Antibody Fv variants against a Lactobacillaceae methyl-accepting chemotaxis protein

Target sequence: MKKNLMMVYGQTLSRTIADTEDVQKDLEPYYTKLKTAMDADKLSDLSDADFADIQSEFQDGTDRYLSYNDKLKKLQAPARFMGKHQTLKHAYDTYANACQTMTDSLNVKEHTVDTKKFAQAEADQNEAMDRIIRLIQTIMSTNA

Starting Fv: VH: QVQLQQSDAELVKPGASVKISCKASGYFTHILLIHWVKQKPEQGLEWIGYIVTLTGTAKYNEKFKGKATLTADKSSSTAYMQLNSLTSEDSAVYFCKMFFTIYWGQGTTLTVSS VL: DIVMTQSQKFMSTSLGNRVSVTCKASQNVLFYLAWFQQKPGQSPKTLIYSANFRKSGVPDRFTGSGSGTDFTLTINNVQSEDLAEYFCQQFLIASQTFGGGTKLEIK

Structure prediction before any mutation:
Amino acid sequence: MKKNLMMVYGQTLSRTIADTEDVQKDLEPYYTKLKTAMDADKLSDLSDADFADIQSEFQDGTDRYLSYNDKLKKLQAPARFMGKHQTLKHAYDTYANACQTMTDSLNVKEHTVDTKKFAQAEADQNEAMDRIIRLIQTIMSTNA
Amino acid sequence: QVQLQQSDAELVKPGASVKISCKASGYFTHILLIHWVKQKPEQGLEWIGYIVTLTGTAKYNEKFKGKATLTADKSSSTAYMQLNSLTSEDSAVYFCKMFFTIYWGQGTTLTVSS
Amino acid sequence: DIVMTQSQKFMSTSLGNRVSVTCKASQNVLFYLAWFQQKPGQSPKTLIYSANFRKSGVPDRFTGSGSGTDFTLTINNVQSEDLAEYFCQQFLIASQTFGGGTKLEIK
């Protein structure tokens, strides 16, 4: 039972990382289709169905991230990691909300993207993910 | 699929330098940590180092300090490994890989021959 | 450095059998262990992460077990496509280290 708290904590972090990357993998074809069209200034070439599919998949991925965010908020950290865990929760919350912001930048009816909102969401995702990675590596190393 | 695309095989002379690239594509351009691994026949897998592409921060296996230099170009989502002062001991397959899901590039074969 | 040891370099088996590949860490790595499969001429493919979590798309006949210093990859109902080399890797610390590999042959 005592191995529980540290073991449960570490396994939950490992599972959250793996699940996050599975979402990233699932979103890859939709992000690539959208980003290629955006960079080529050819968003108008995407069909109504393509654009709707991209928005729907982005929202599904965002909802998955938000569920993992909720799991991290409820997770009890060992005393030695309480400070790092608070920073990790904040970084993941920033990541998940940035993913929602990116999803919200899509205007399905007009076939447009708020490019300023999209770019800021990308920057926020990158910065948050870098922090998440570094915190996980620190926690894992200290946990030895 | 994960799209870690590495540069083509290299045949080089001793003493030369080579720069191997690893390009991330798709949504994985937001995954910023790339590891490099050396594989020689009979010697298994050996970790070289990693780079964080957003910040350019690199960490090296002490064995490869001075041999390898890791760089990245955030705008092209490409990580690079330069190997200097090549000898026959540097002949190997070099992989890039991601940390989280442990996706691997296809490998780059380096042959150093006189 | 954390040394990862796979004591059996070669294993032979028959189709349908159960095999176990073992991996020992020189230090406690908790559950921060991954298993890879590498077929001849190919890059490694992840099977198991965090000691016992199967990566999506990996057949359920592959299972991982153990924690701390002693880890096992079990392959149930061995198939012809399982002809490969199997490596463990610790990722407790950033200086990743790998086991020497176990080559599985199918008779």

The site lay on a largely helical surface of the target, formed mainly by residues 6–39 and 125–143. Binder residues are marked HC (heavy chain) or LC (light chain), and numbering is sequential along each chain. All structures and binding effects described here were predicted by computation, and none was measured. The starting Fv, which could not be placed confidently on the target, served as the first working design.

Variant 1. HC Y27F with LC S50R and A94H ranked lower than the working design. The edits removed a hydroxyl from CDR-H1 and enlarged two small LC side chains. Neither design had a reliable pose, so contacts offered no explanation.

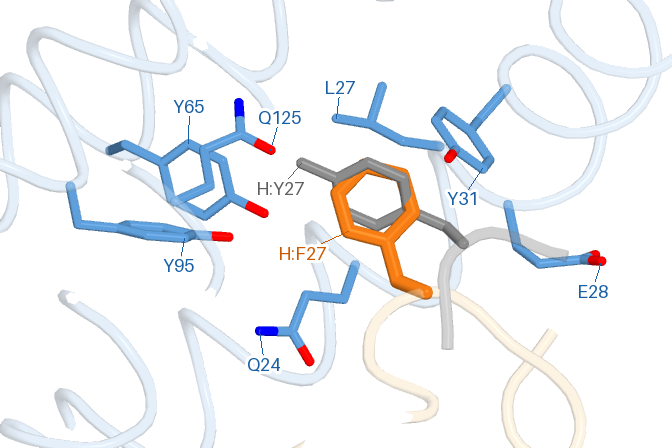
HC Y27F near target Gln24, Tyr31 and Gln125, with the old side chain gray, the new one orange and target residues blue. Dashes in these pictures mark polar contacts in a single prediction; the text goes by what most predictions agree on, which may be fewer bonds.

Variant 2. HC F28D and LC F31Q were predicted to weaken binding. Both exchanged an aromatic ring for a polar group, possibly giving up useful hydrophobic surface, but the pose remained uncertain.

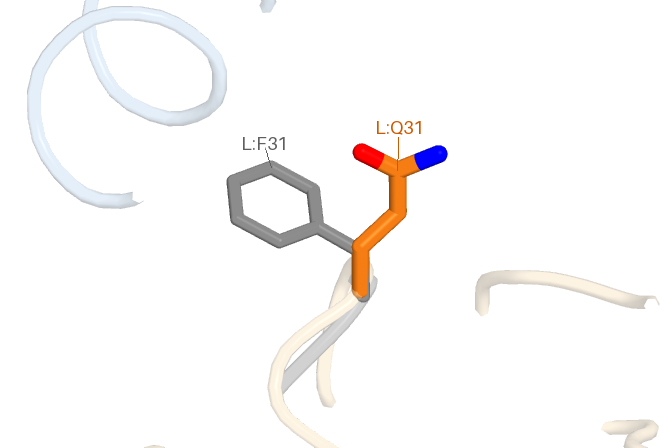
LC F31Q, with the old binder laid onto the new pose and no target residue close enough to draw.

Variant 3. With LC Y32R and S50M, predicted affinity fell. A charge replaced a ring in CDR-L1, and a longer, nonpolar side chain replaced a hydroxyl in CDR-L2. Again there was no dependable pose to interpret.

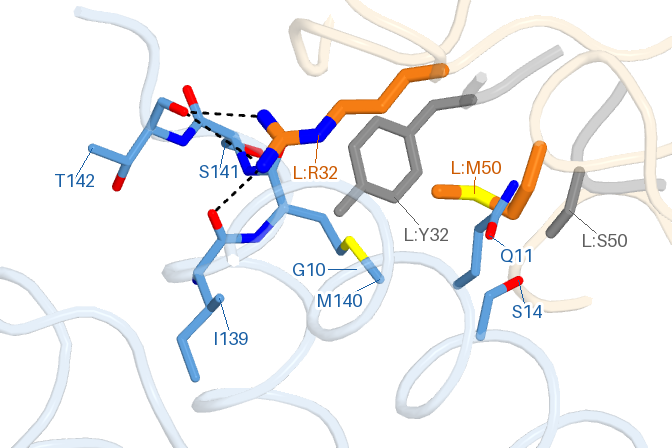
LC Y32R and S50M near target Gln11, Ser14, Ile139 and Met140.

Variant 4. LC A51V and S56R were predicted to improve binding, and this variant became the working design. A confident pose emerged, in which LC Arg56 lay against target Asp22 and formed a salt bridge with target Asp26, despite the nearby positive charge of target Arg64. LC Val51 only grazed target Gln11. Charge pairing with the acidic patch was a plausible cause, although the edits were not tested separately.

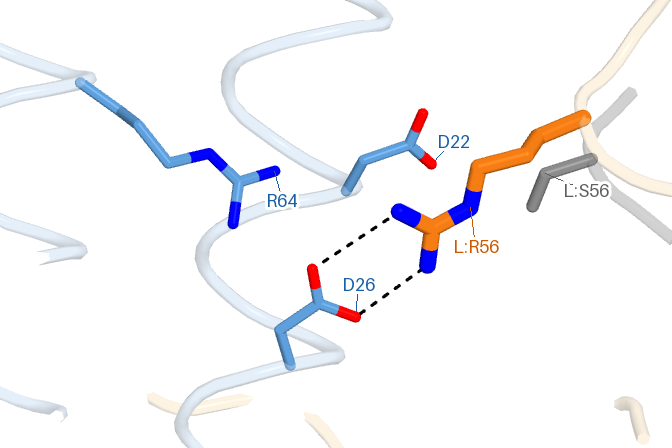
LC S56R with target Asp22, Asp26 and Arg64.

Variant 5. HC F28G and L54R with LC N52S and A94L ranked higher, and all four edits were kept. HC Leu54 had rested against target Asp130, whereas arginine formed a salt bridge with it. HC Gly28 gave up the ring's packing on target Gln24, Leu27 and Met102 but hydrogen-bonded to Gln24 through its backbone, while HC Tyr27 gained contacts with target Tyr65 and Cys99. LC Leu94 packed against target Gln137, which alanine had scarcely reached, and LC Ser52 lost the asparagine's hydrogen bond to target Gln11. The gain could not be assigned to one edit.

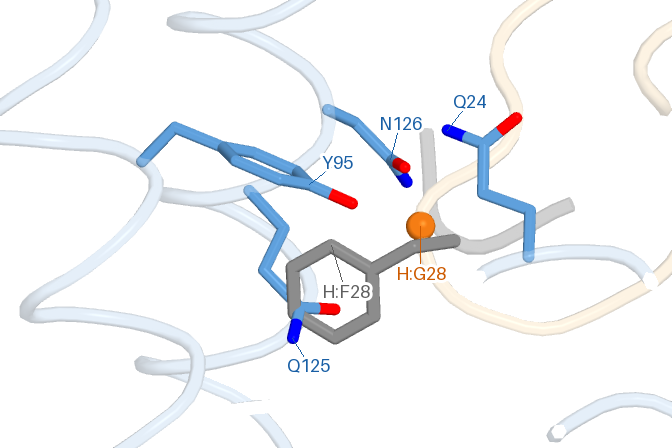
HC F28G near target Gln24, Tyr95, Gln125 and Asn126, with the old binder laid onto the new pose.

Variant 6. Predicted binding was much weaker with HC H30Y and F100M plus LC F31Y and R56I, and the pose became unreliable. Previously, HC His30 had contacted target Asn126, HC Phe100 had covered target Ser14, Ile17 and Met140, and LC Phe31 had lain over target Met7, Gly10 and Gln11. Isoleucine also could not replace the salt bridge of LC Arg56. Any of these disruptions might have contributed.

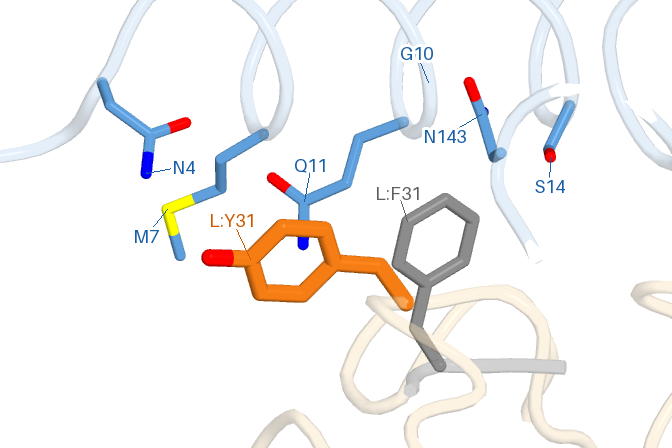
LC F31Y near target Met7, Gly10 and Gln11.

Variant 7. HC M98T and F100V with LC L30I and R56T were predicted to impair binding, and no convincing pose remained. HC Met98 and LC Leu30 had made no stable target contact. The likelier causes were therefore the loss of the HC Phe100 ring and of the LC Arg56 charge, though indirect effects on loop shape were possible.

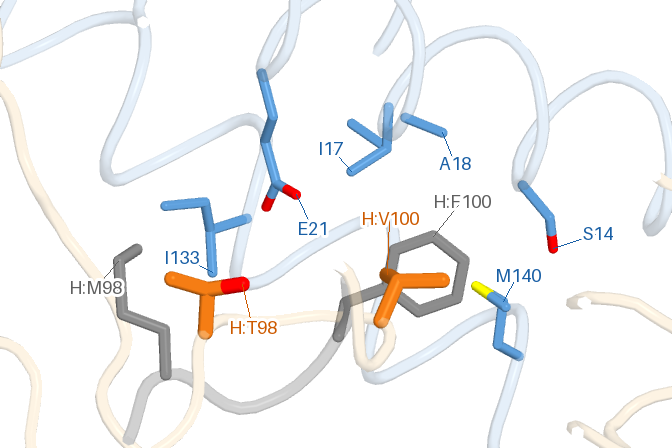
HC F100V and M98T near target Ser14, Ile17, Glu21 and Met140.

Variant 8. HC R54T and LC F91L left predicted affinity about unchanged and were not adopted. HC Thr54 kept only a marginal contact with target Asp130 in place of the salt bridge. LC Leu91, like the phenylalanine, just brushed target Met140, and LC Tyr32 lost its hydrogen bond to that residue's backbone. The Asp130 salt bridge thus appeared dispensable, unless the LC edit offset its loss.

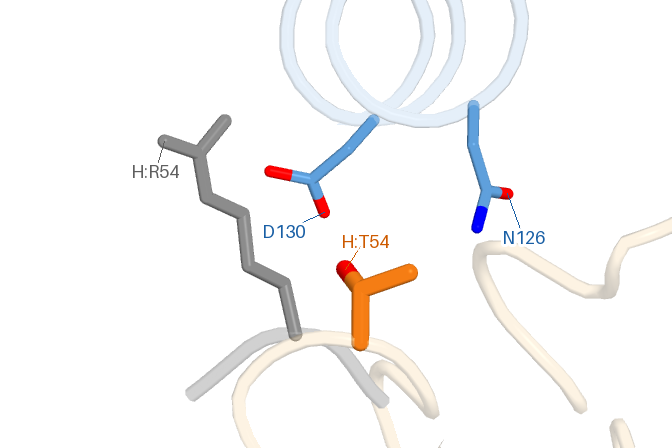
HC R54T near target Asn126 and Asp130, with the old binder laid onto the new pose.

Variant 9. Predicted affinity rose with LC F53L and L92F, giving a new working design. LC Leu53 preserved the packing against target Gln11 and Arg15. LC Phe92 reached target Asn143 and Ala144, whereas leucine had only skimmed target Ser141. Elsewhere, HC Tyr27 gained contact with target Gln125, LC Phe31 traded target Gln11 for Met6, and the LC Ser50 backbone hydrogen-bonded to Gln11. Better coverage of the target's two ends may have helped.

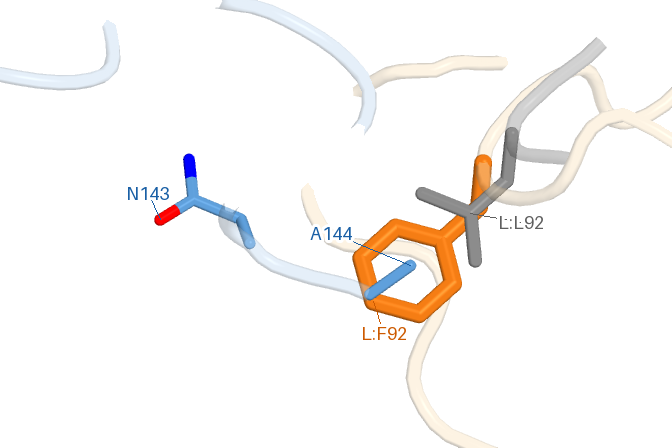
LC L92F with target Asn143 and Ala144.

Variant 10. HC G28F, T29N and V52I were predicted to strengthen binding and were carried forward. HC Gly28 had by then been only lightly touching target Gln24 and Asn126, and the restored phenylalanine made no lasting contact. Neither did HC position 29, before or after, while HC Ile52 newly grazed target Asp130. The benefit was probably indirect: LC Phe31 gained packing on target Met140 and LC Tyr32 hydrogen-bonded to the target Ile139 backbone, although HC Tyr27 left target Leu27, Phe58 and Tyr65.

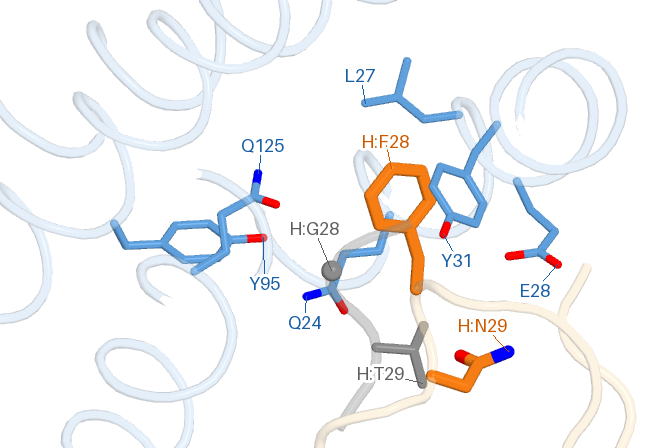
HC G28F and T29N near target Gln24, Glu28, Tyr31 and Gln125.

Variant 11. HC F100Y and Y103V with LC L53Y ranked far lower. HC Tyr100 gained a hydrogen bond to target Ser14 but lost contact with target Ile17, suggesting that a hydroxyl suited this partly hydrophobic patch poorly. HC Val103 lost the tyrosine's hydrogen bond and most of its packing with target Lys25. LC Tyr53 held target Arg15 but not Gln11. LC Phe31 moved from target Met140 back to Gln11, and the hydrogen bonds from LC Tyr32 to target Ile139 and from LC Ser50 to target Gln11 disappeared.

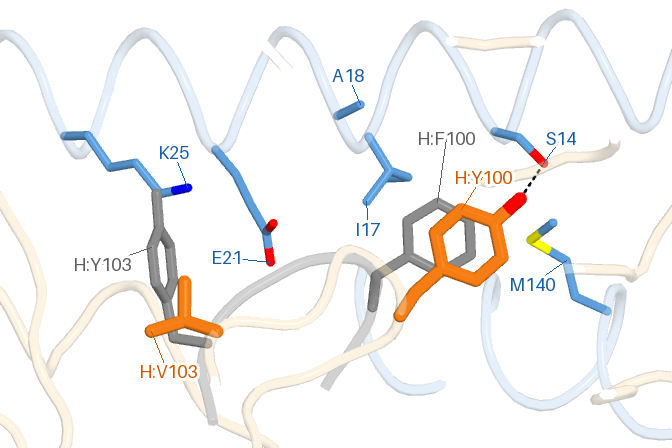
HC F100Y and Y103V near target Ser14, Ile17, Lys25 and Met140.

Variant 12. With HC Y27E and F99Y plus LC F31L and R56K, predicted affinity fell sharply, and the pose could no longer be trusted. HC Tyr27 had packed against target Tyr31, HC Phe99 against target Ile136, and LC Phe31 against target Met6, Met7, Gly10 and Met140. LC Arg56 had bridged both target Asp22 and Asp26, despite nearby target Lys25 and Arg64. Lysine kept the charge without arginine's broad hydrogen-bonding group, but its effect could not be separated from the three aromatic edits.

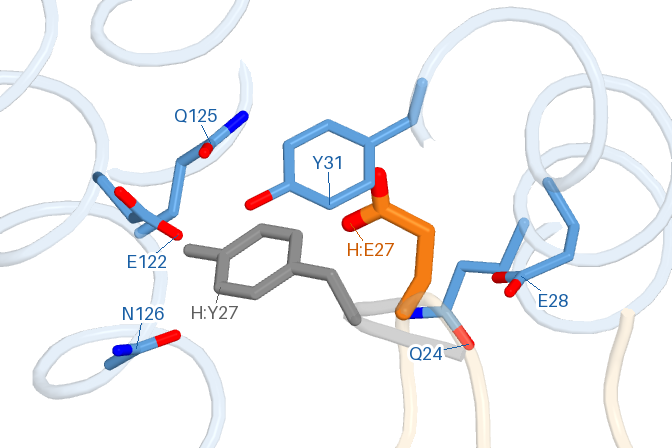
HC Y27E near target Glu28, Tyr31 and Glu122, with the variant laid onto the earlier design's pose.

Variant 13. HC I102W with LC S52K and L94Y was predicted to weaken binding. HC Trp102 lost the isoleucine's contact with target Glu21, and HC Thr101 lost its hydrogen bond to the same residue. LC Ser52 had by then been hydrogen-bonding to target Gln11, against which lysine merely packed. LC Tyr94, like the leucine, stayed peripheral near target Ser141. The added bulk may have displaced CDR-H3, since HC Phe100 left target Ser14 and took over target Ile136 from HC Phe99.

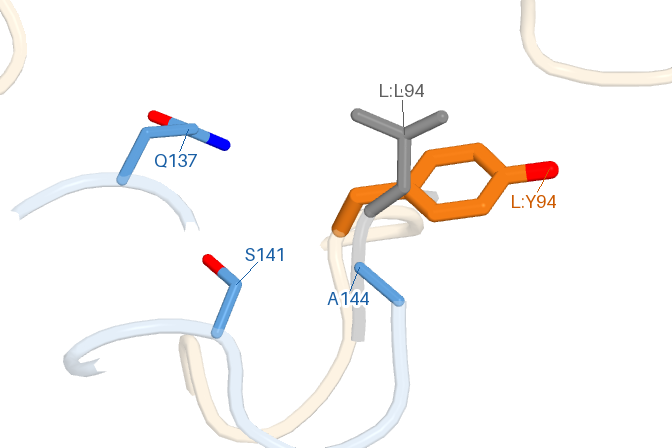
LC L94Y near target Gln137, Ser141 and Ala144.

Variant 14. Predicted binding was stronger with HC H30G and T57E plus LC L30Y, which entered the working design. HC Gly30 gave up the histidine's packing and hydrogen bond with target Asn126 and only brushed target Gln24 and Met129. HC Glu57 came into faint contact with target Arg134, and LC Tyr30 grazed target Met7 where leucine had grazed Met6. Firmer gains arose elsewhere: HC Asn29 hydrogen-bonded to target Gln125, HC Ile52 packed against target Ile133, and LC Tyr32 against target Met6. Glycine may have let CDR-H1 settle, although no edit was isolated.

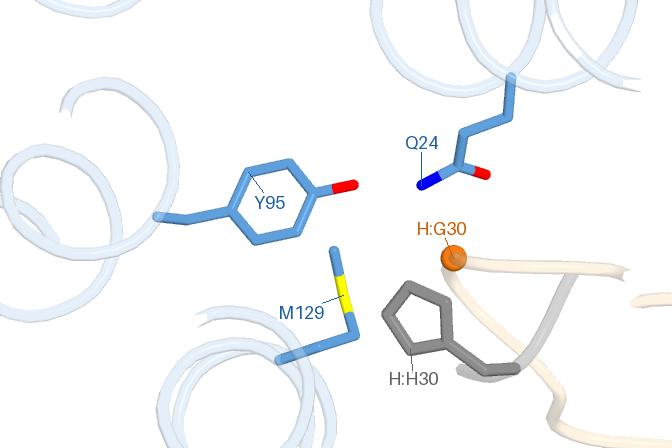
HC H30G near target Gln24, Tyr95 and Met129, with the old binder laid onto the new pose.

Variant 15. LC I93S and Q96N ranked lower. Both shortened side chains that had lightly touched target Ser141. LC Ser93 lost a slight contact with target Thr142, and LC Asn96 no longer reached the target. HC Ile31 also lost its packing on target Met129, and LC Lys55 its salt bridge with target Asp22, hinting at a wider shift.

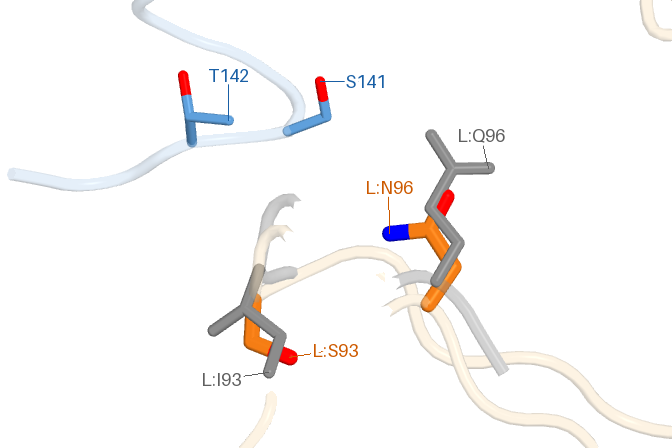
LC I93S and Q96N near target Ser141 and Thr142.

Variant 14 was the best design overall, ranking far above the start and having a confidently predicted interface.

Final Fv: VH: QVQLQQSDAELVKPGASVKISCKASGYFNGILLIHWVKQKPEQGLEWIGYIITRTGEAKYNEKFKGKATLTADKSSSTAYMQLNSLTSEDSAVYFCKMFFTIYWGQGTTLTVSS VL: DIVMTQSQKFMSTSLGNRVSVTCKASQNVYFYLAWFQQKPGQSPKTLIYSVSLRKRGVPDRFTGSGSGTDFTLTINNVQSEDLAEYFCQQFFILSQTFGGGTKLEIK

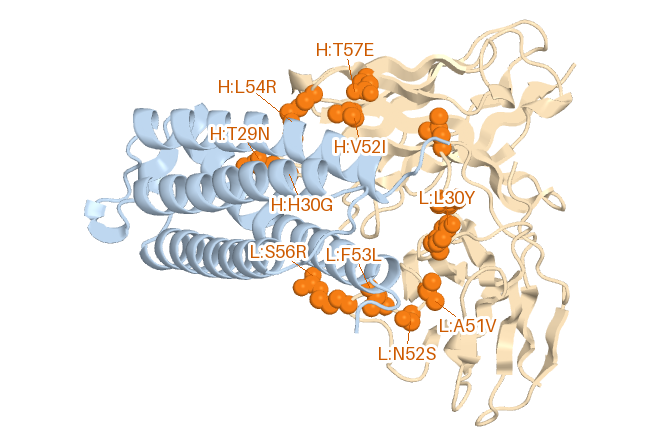
The final complex, with the target pale blue, the binder pale orange and side chains that differ from the start as orange spheres.

The predictions favored a hydrophobic center, with HC Phe100 on target Ile17 and Met140, HC Phe99 on target Ile136, and HC Ile31, Leu33 and Ile52 around target Ile133. They also favored aromatic coverage at the flanks, from LC Phe31 and Tyr32 at target Met6, LC Phe92 at target Thr142, and HC Tyr27 along target Tyr31 to Asp39. Polar partners completed the interface: LC Lys55 and Arg56 for the target's Asp22/Asp26 patch, LC Ser50 and Ser52 for target Gln11, HC Thr101 for target Glu21, and HC Asn29 for target Gln125. The charge at HC position 54 seemed less important. Although edits were always tested in groups, the predictions argued against replacing HC Phe100, LC Phe31 or LC Arg56, even conservatively, and against adding bulk at HC position 102 or trimming HC Tyr103.